# A minibinder for a Streptomyces TetR family protein

The target is a TetR family transcriptional regulator C-terminal domain-containing protein from Streptomyces.

Target sequence: MDSFAALHQWADSYIASQDMLRGGCTFGSLAAEVVKAEPSHRDAVADGFERWQALFRRGLSKMRERGELRPEADPAALAHLLTAAFQGGALLDQAAEDSTPLRDALYGALAYIESLAVEG

Starting binder: SSELLKRLIDAFKRIEKAVKRVEKLIKEDGSDAAEDMFEFLMAMMAFLFELIKSFSDDDGKEIIESMDEVMEDLAGEQ

Predicted starting complex, target first:
């Protein structure tokens, strides 16, 4: 995912997948329960979330290296934003049985990332 | 607990279904977007699998072997 278009396409695909994913617990709530039940697993849970953050961070870093994002854009911070958006958005989607909150969270995050684009 | 493990297994199976839908799209259309989504979902399955392994006892061995085969088969399709 190494372009604005690729990030949007991923977000739209994730939103469309909620018809299959919504019936179970959200991943974020399961991870929180794992840490609560077994605090010794905290590092393993953090490493698991890093899997997604690394996907986003690598793509955003390539975009900045190509001059598509401003030099002050922070790929690690933007990866945290995207991870929080899809985790929190999925929780709200499940609670509402509706994808509007997830779409709003993801599109808000993407709009912020696009605000860091190099004008041109 | 066994309730948390059941919820983890349910989540894995739901994500497996989503991965298979995306895999079908890749075979039919081969789009970069579908491959990006596949990688994202495979990371989710891998994370769930590690959590399931950490909470499983001896009775869970066959389920773990079955899940490992699913992930290897899906990864081999790439």
């Amino acid at each position: 995912m190494d372009s604005f278009a690729a990030l949007h396409q991923w977000a739209d695909s994730y939103i469309a997948s909620q018809d299959m994913l919504r019936g179970g617990c959200t991943f974020g709530s399961l991870a929180a329960e794992v840490v609560k039940a077994e605090p010794s697993h905290r590092d393993a849970v953090a490493d698991g979330f890093e899997r997604w953050q690394a996907l986003f961070r690598r793509g955003l870093s390539k975009m900045r290296e190509r001059g598509e994002l401003r030099p002050e854009a922070d790929p690690a911070a933007l990866a945290h934003l995207l991870t929080a958006a899809f985790q929190g958005g999925a929780l709200l989607d499940q609670a509402a049985e509706d994808s509007t909150p997830l779409r709003d969270a993801l599109y808000g995050a993407l709009a912020y990332i696009e605000s860091l684009a190099v004008e041109g | 607990s066994s309730e948390l493990l059941k919820r983890l297994i349910d989540a894995f199976k739901r994500i497996e279904k989503a991965v298979k839908r995306v895999e079908k799209l890749i075979k039919e259309d081969g789009s970069d977007a579908a491959e990006d989504m596949f990688e994202f979902l495979m990371a989710m399955m891998a994370f769930l699998f590690e959590l399931i392994k950490s909470f499983s006892d001896d009775d869970g061995k066959e389920i773990i072997e079955s899940m490992d085969e699913v992930m290897e088969d899906l990864a081999g399709e790439q």

All structures and binding effects described here are computed predictions, not laboratory measurements.

## Arg14Glu

What is your best estimate: does Arg14Glu strengthen, weaken or preserve binding? It preserves it, by this prediction. Arg14, on the binder's first helix, lies against the target's loop residues Gly23 and Gly24, which glutamate only grazes. The binder's Arg21 also loses its salt bridge to the target's Asp19, so neither contact seems essential. The starting binder remains the working design.

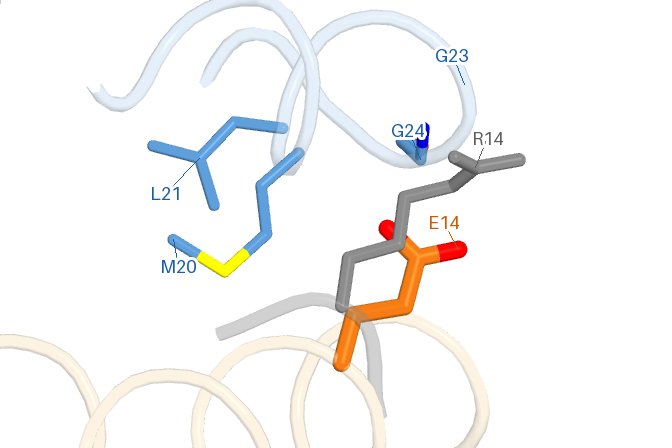
Arg14Glu near the target's Met20, Gly23 and Gly24, with the old side chain gray, the new one orange and target residues blue. In every panel, a dashed line is a polar contact in that particular model; a bond that most other predictions lack is treated as absent in the text.

## Phe40Leu and Phe55Tyr

Do Phe40Leu and Phe55Tyr together favour or disfavour binding? They are predicted to disfavour it, and are dropped. On the binder's second helix, Phe40 nestles among the target's Trp10, Tyr14, Trp52, Phe56 and Phe86, while Phe55 meets the target's Val34, Glu38 and His41. The mutant cannot be placed reliably on the target, so contacts cannot show which substitution is responsible.

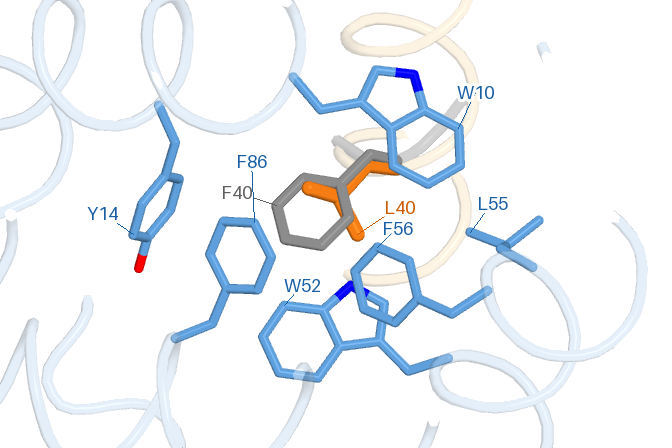
Phe40Leu with the target's Trp10, Tyr14, Trp52, Phe56 and Phe86.

## Met37Phe

Does the Met37Phe mutant bind less well than the working design? No, it is predicted to bind better. Methionine, on the binder's second helix, rests on the target's Ser13 and Tyr14. Phenylalanine keeps both and reaches Ser17, probably because a broad ring covers more of this target helix. This mutant becomes the working design.

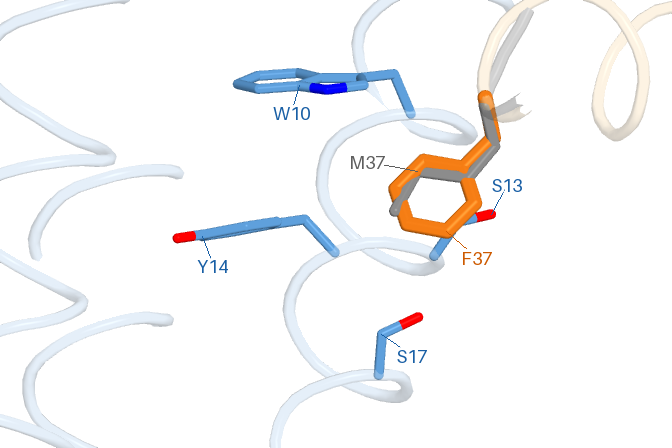
Met37Phe beside the target's Ser13, Tyr14 and Ser17.

## Lys17Ala and Phe55Val

Is there any binding penalty from Lys17Ala with Phe55Val? None is predicted, and no bonus either. Binder position 17, on the first helix, only brushes the target's Met20 with either side chain. Valine at binder position 55 keeps the target's Val34 but loses His41, which now hydrogen-bonds to the backbone of the binder's Ser54. A ring seems dispensable here. Neither substitution is kept.

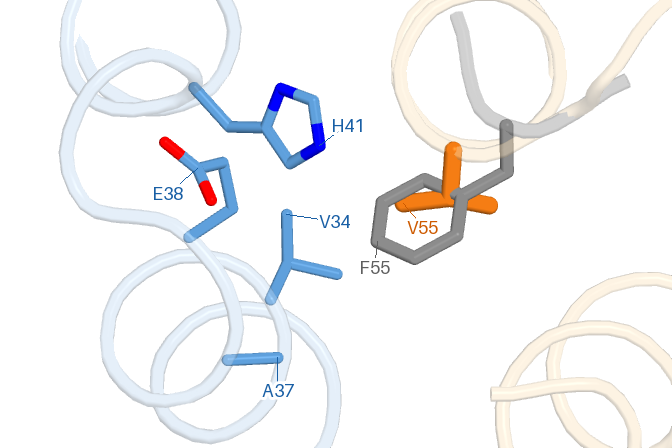
Phe55Val near the target's Val34 and His41.

## Phe55Trp

Would you expect Phe55Trp to strengthen, weaken or preserve binding? The prediction is that it preserves it. The larger binder ring leaves the target's Val34, stays on His41 and picks up Ala37 and Glu38. Since valine also fits, this position appears to tolerate a range of sizes. The working design stays as it is.

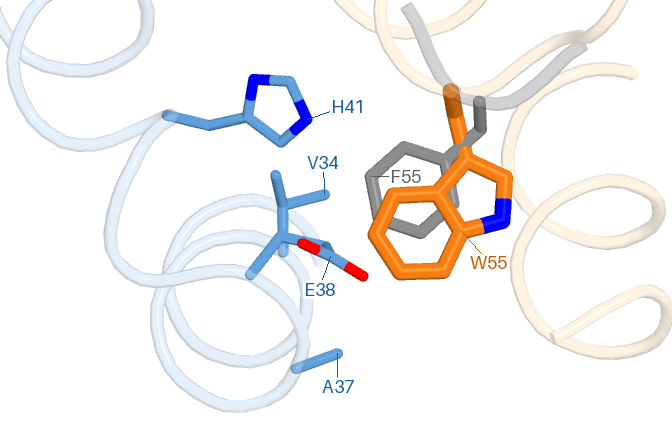
Phe55Trp beside the target's Val34, Ala37, Glu38 and His41.

## Ala43Val and Phe47Asn

Can you comment on whether Ala43Val with Phe47Asn favours binding? The pair is predicted to favour it. On the binder's second helix, valine settles against the target's Arg51 and Trp52, which alanine hardly reaches. Asparagine gives up phenylalanine's contacts with the target's Val45, Phe49 and Trp52, but keeps Phe27 and Gly48 and hydrogen-bonds to Arg51 and the Gly48 backbone.

Closer packing, new polar bonds or both could explain the gain. Both substitutions enter the working design.

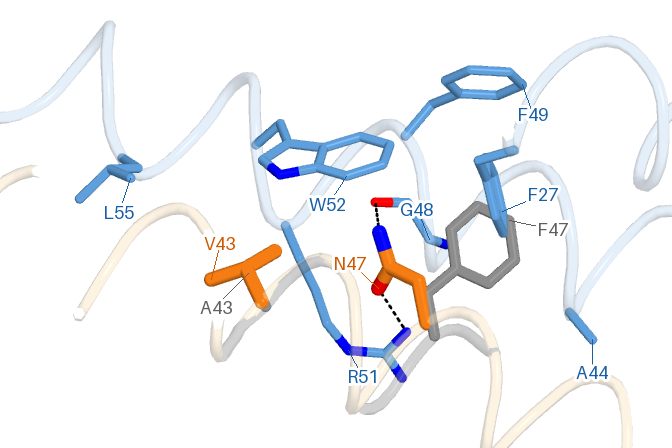
Phe47Asn and Ala43Val with the target's Phe27, Gly48, Arg51 and Trp52.

## Arg14Asn

Does the Arg14Asn mutant bind less well than the working design? No, just as well, by this prediction. The short binder asparagine only skims the target's Leu21, Gly23 and Gly24, again suggesting that arginine's packing on the glycines adds little. The substitution is not kept.

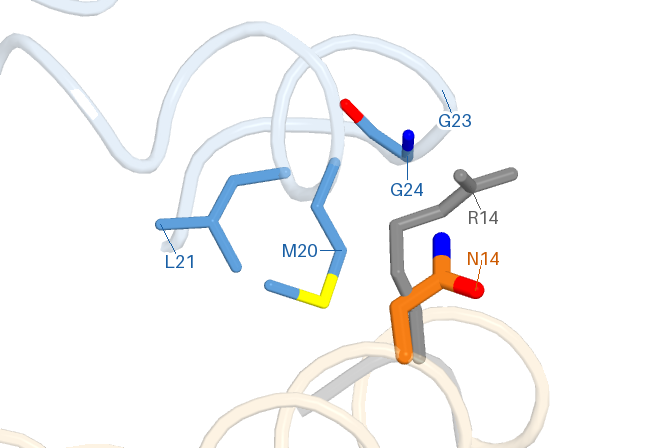
Arg14Asn near the target's Leu21, Gly23 and Gly24.

## Phe37Tyr

Any binding penalty from Phe37Tyr? Neither a penalty nor a bonus is predicted. The binder's ring still covers the target's Ser13 and Tyr14, now touches Trp10, and gains a hydrogen bond to Ser17. That bond may only repay the cost of taking the hydroxyl out of water. Phenylalanine stays.

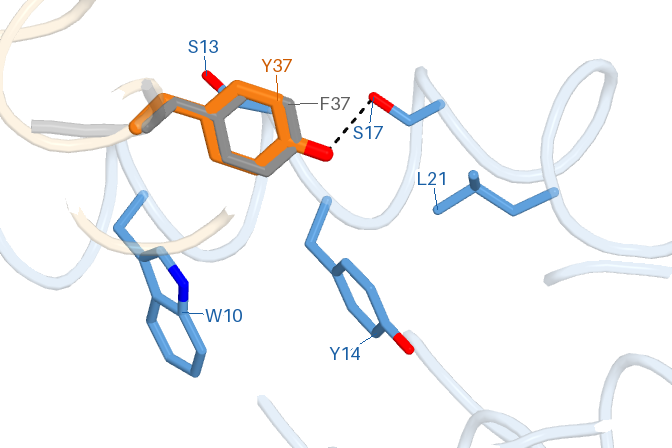
Phe37Tyr beside the target's Trp10, Ser13, Tyr14 and Ser17.

## Phe40Gly

By your best estimate, does Phe40Gly strengthen, weaken or preserve binding? It weakens it greatly, by this prediction, and is discarded. The binder's Phe40 fills a pocket formed by the target's Trp10, Tyr14, Trp52, Leu55, Phe56 and Phe86, whereas glycine makes only glancing contact. The binder's Met44 picks up the target's Tyr14 and Phe86, but apparently cannot replace the buried ring. Glycine may also loosen the binder's helix.

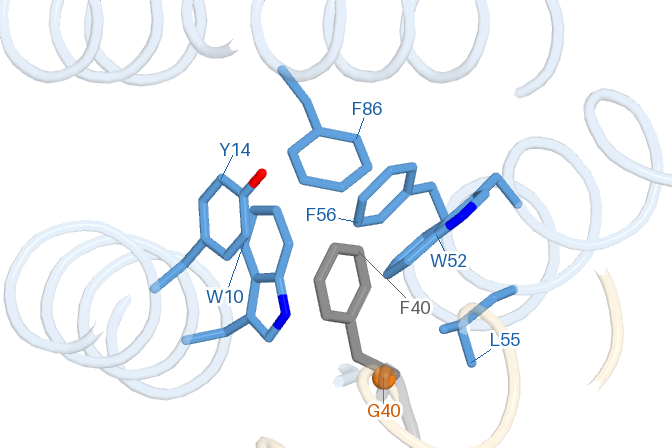
Phe40Gly among the target's Trp10, Tyr14, Trp52, Leu55, Phe56 and Phe86.

## Arg14Gln and Glu50Phe

Do Arg14Gln and Glu50Phe favour or disfavour binding? Together they are predicted to do neither. The binder's glutamine replaces arginine's loop packing with hydrogen bonds to the target backbone at Met20, Leu21 and Gly24. On the binder's second helix, Phe50 leans on the target's Arg51, which glutamate scarcely meets. These extra contacts bring no evident gain, and the working design is unchanged.

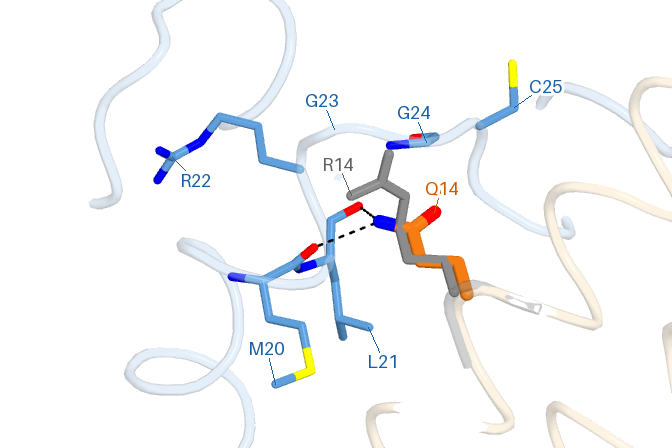
Arg14Gln beside the target's Met20, Leu21, Gly23 and Gly24.

## Arg7His and Phe40Leu

Does the mutant with Arg7His and Phe40Leu bind less well than the working design? Yes, far less well in the prediction, so it is set aside. On the binder's first helix, histidine loses arginine's salt bridge to the target's Glu33 and only brushes Leu30. The binder's Leu40 stays in the pocket but loses the target's Tyr14 and its own backbone hydrogen bond to Trp52. Both mutants containing Phe40Leu fare poorly, which casts suspicion on leucine, though neither isolates it.

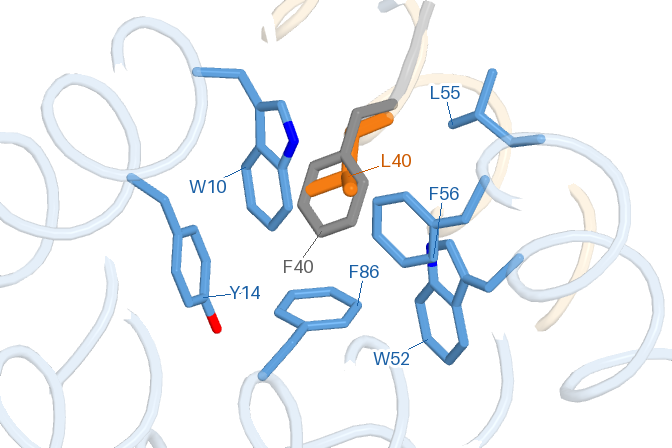
Phe40Leu among the target's Trp10, Tyr14, Trp52, Leu55, Phe56 and Phe86.

## Arg21Leu

Does Arg21Leu carry a binding penalty? None is predicted, nor any bonus. Leucine, on the binder's first helix, keeps arginine's packing on the target's Met20 but cannot form the salt bridge with Asp19. Surface charge pairs often contribute little because water competes for them, which may apply here. Arginine is retained.

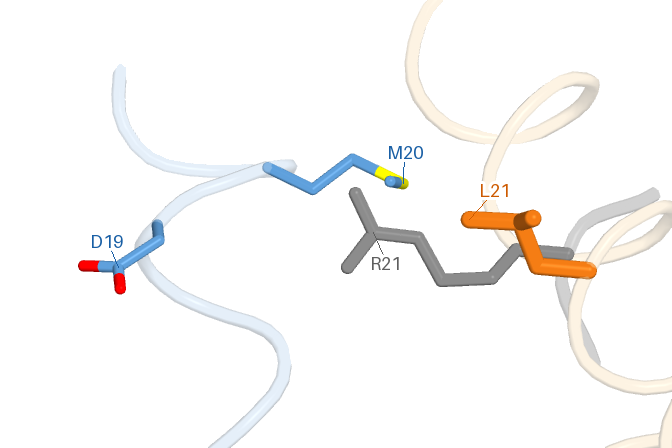
Arg21Leu beside the target's Asp19 and Met20.

## Arg14Asn and Leu51Arg

Would Arg14Asn with Leu51Arg strengthen, weaken or preserve binding? The pair sharply weakens it, by this estimate, and is dropped. Leu51, on the binder's second helix, sits on the target's nonpolar Phe27, Val34, Ala44 and Val45. The mutant docks differently: its Asn14 meets the target's Asp104, and its new arginine lies against the target's Tyr112, Ser115 and Leu116, near the like-charged Arg70.

Arg14Asn alone is neutral, so Leu51Arg is the likely cause, presumably because the original patch cannot accommodate a buried charge.

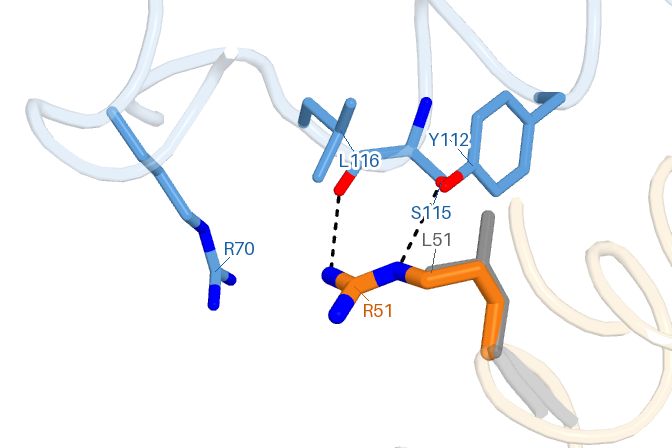
Leu51Arg with the target's Arg70, Tyr112, Ser115 and Leu116, the old binder laid onto the new pose.

## Phe37Leu and Val43Pro

Can you say whether Phe37Leu with Val43Pro favours or disfavours binding? The pair is predicted to disfavour it strongly. The binder's Leu37 keeps the target's Ser13 and Tyr14 but loses Ser17, while its Pro43 keeps the target's Trp52 but loses Arg51. Proline lacks the backbone hydrogen that a helix needs and may distort this one near Phe40, though the two effects cannot be separated. Neither substitution is kept.

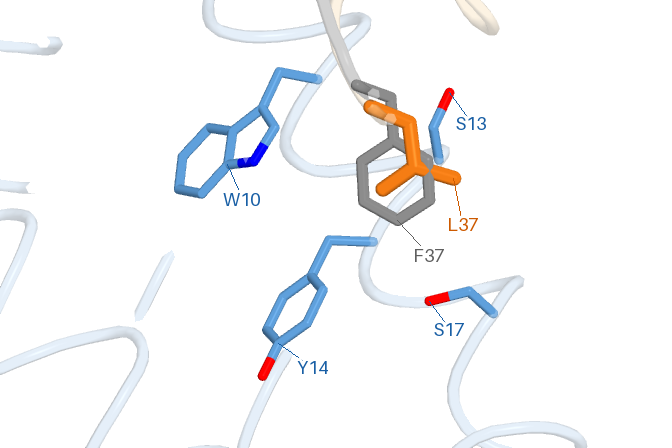
Phe37Leu beside the target's Ser13, Tyr14 and Ser17.

## Arg21Ser and Phe40Glu

Does the mutant with Arg21Ser and Phe40Glu bind less well than the working design? Yes, it is predicted to bind much less well, and is discarded. The binder's Ser21 loses the salt bridge to the target's Asp19 and only grazes Met20. Its Glu40 hydrogen-bonds to the target's Trp52 but loses Tyr14 and Phe56. Since Arg21Leu shows that the salt bridge can be spared, a charge in the hydrophobic pocket is the likelier problem.

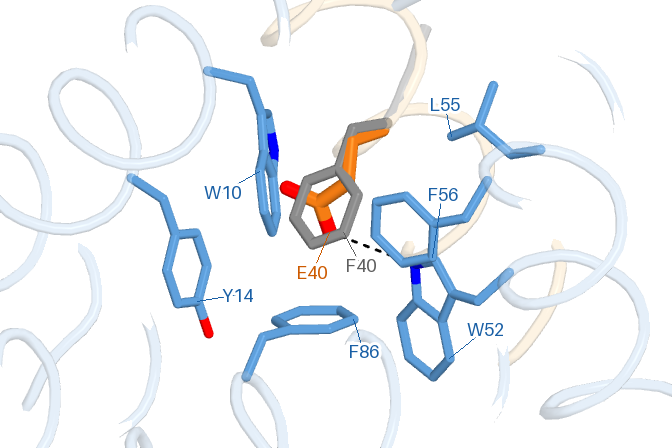
Phe40Glu among the target's Trp10, Tyr14, Trp52, Leu55, Phe56 and Phe86.

## Arg21Ala

Any binding penalty from Arg21Ala? None in the prediction, and no bonus either. The binder's alanine has no lasting contact with the target, giving up both Asp19 and Met20. This position therefore seems to contribute little, and the working design stands.

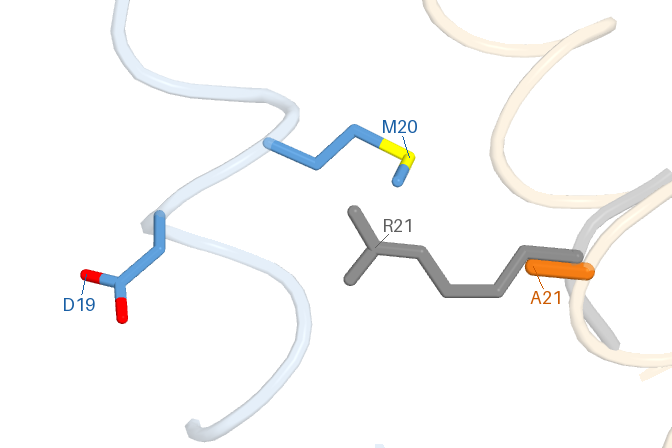
Arg21Ala near the target's Asp19 and Met20.

## Asn47Tyr

What is your estimate for Asn47Tyr: stronger, weaker or preserved binding? Much weaker, by this prediction, so asparagine stays. The binder's tyrosine still touches the target's Phe27 and Gly48, but trades the hydrogen bonds to Gly48 and Arg51 for bonds to the backbone of Ala44 and Val45. Nearby, the binder's Leu51 loses the target's Phe27 and Ala44. The ring may crowd its neighbours, which would also fit the earlier gain when phenylalanine left this position.

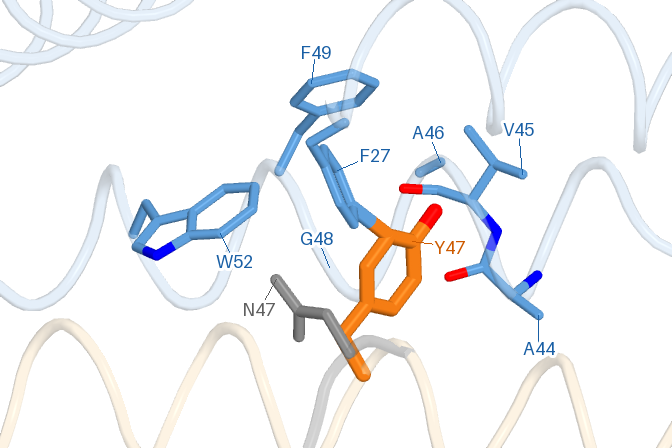
Asn47Tyr beside the target's Phe27, Ala44, Val45 and Gly48.

## Phe40Tyr

Does Phe40Tyr favour or disfavour binding? It is predicted to disfavour it heavily, and is not kept. The binder's ring still meets the target's Trp10, Tyr14, Trp52 and Phe86, but loses Leu55, Phe56 and the backbone hydrogen bond to Trp52. The pocket probably offers neither room nor a partner for the added hydroxyl.

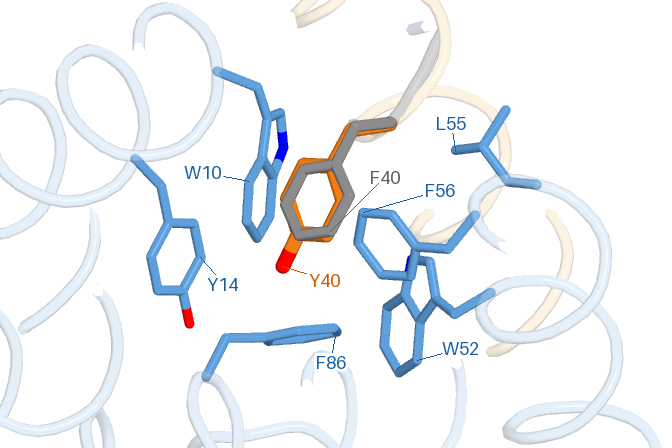
Phe40Tyr among the target's Trp10, Tyr14, Trp52, Leu55, Phe56 and Phe86.

## Leu48Ala and Ser54Leu

Does the mutant with Leu48Ala and Ser54Leu bind less well than the working design? No, it is predicted to bind better. On the binder's second helix, Ala48 gives up leucine's contact with the target's Phe27, while Leu54 rests on the target's His41 as serine did. Elsewhere, the binder's Arg7 and Phe37 gain the target's Leu30 and Trp10, respectively.

Leucine offers His41 more nonpolar surface, and both new residues suit helices, but the contacts do not clearly explain the gain or assign it to either. Both substitutions are carried forward.

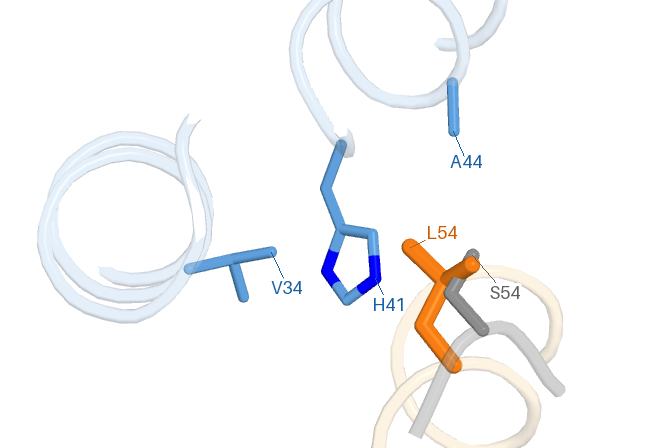
Ser54Leu near the target's Val34, His41 and Ala44.

## The resulting design

The best design overall carries Met37Phe, Ala43Val, Phe47Asn, Leu48Ala and Ser54Leu. It is predicted to bind far better than the starting binder, with a confidently modelled interface.

Final binder: SSELLKRLIDAFKRIEKAVKRVEKLIKEDGSDAAEDFFEFLMVMMANAFELIKLFSDDDGKEIIESMDEVMEDLAGEQ

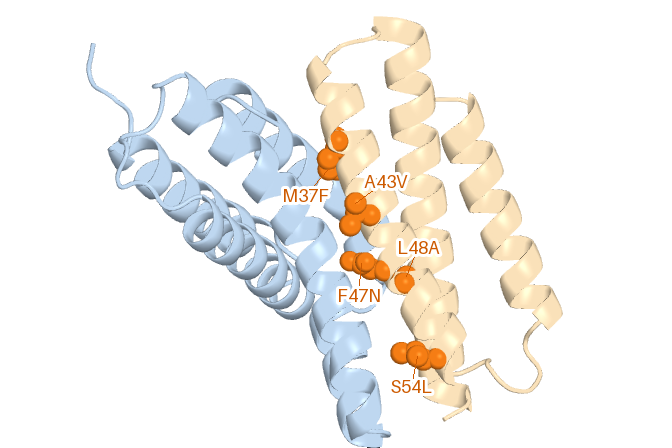
The whole final complex, with the target pale blue, the binder pale orange and side chains that differ from the start as orange spheres.

## What does this target want from a binder?

The predictions favour an interface carried mainly by the binder's second helix, anchored by Phe40 among the target's Trp10, Tyr14, Trp52, Phe56 and Phe86. Every mutant that replaces this phenylalanine fares worse, even with tyrosine alone.

Around that anchor, they favour an aromatic ring at binder position 37, over the target's Ser13, Tyr14 and Ser17, and a nonpolar residue such as leucine at 51, against the target's Phe27 and Val34. Valine at 43 with a compact, hydrogen-bonding asparagine at 47 suits the target's surface around Gly48, Arg51 and Trp52. The binder's Ala48 and Leu54 are likewise supported only as a pair.

Binder positions 14, 21 and 55 accept varied side chains, and extra contacts there bring no predicted benefit. The Arg7 salt bridge to the target's Glu33 is prudent to keep, though it is never tested alone. The predictions argue against shrinking or adding polarity to binder position 40, placing tyrosine at 47 or a charge at 51, and probably against proline within the second helix.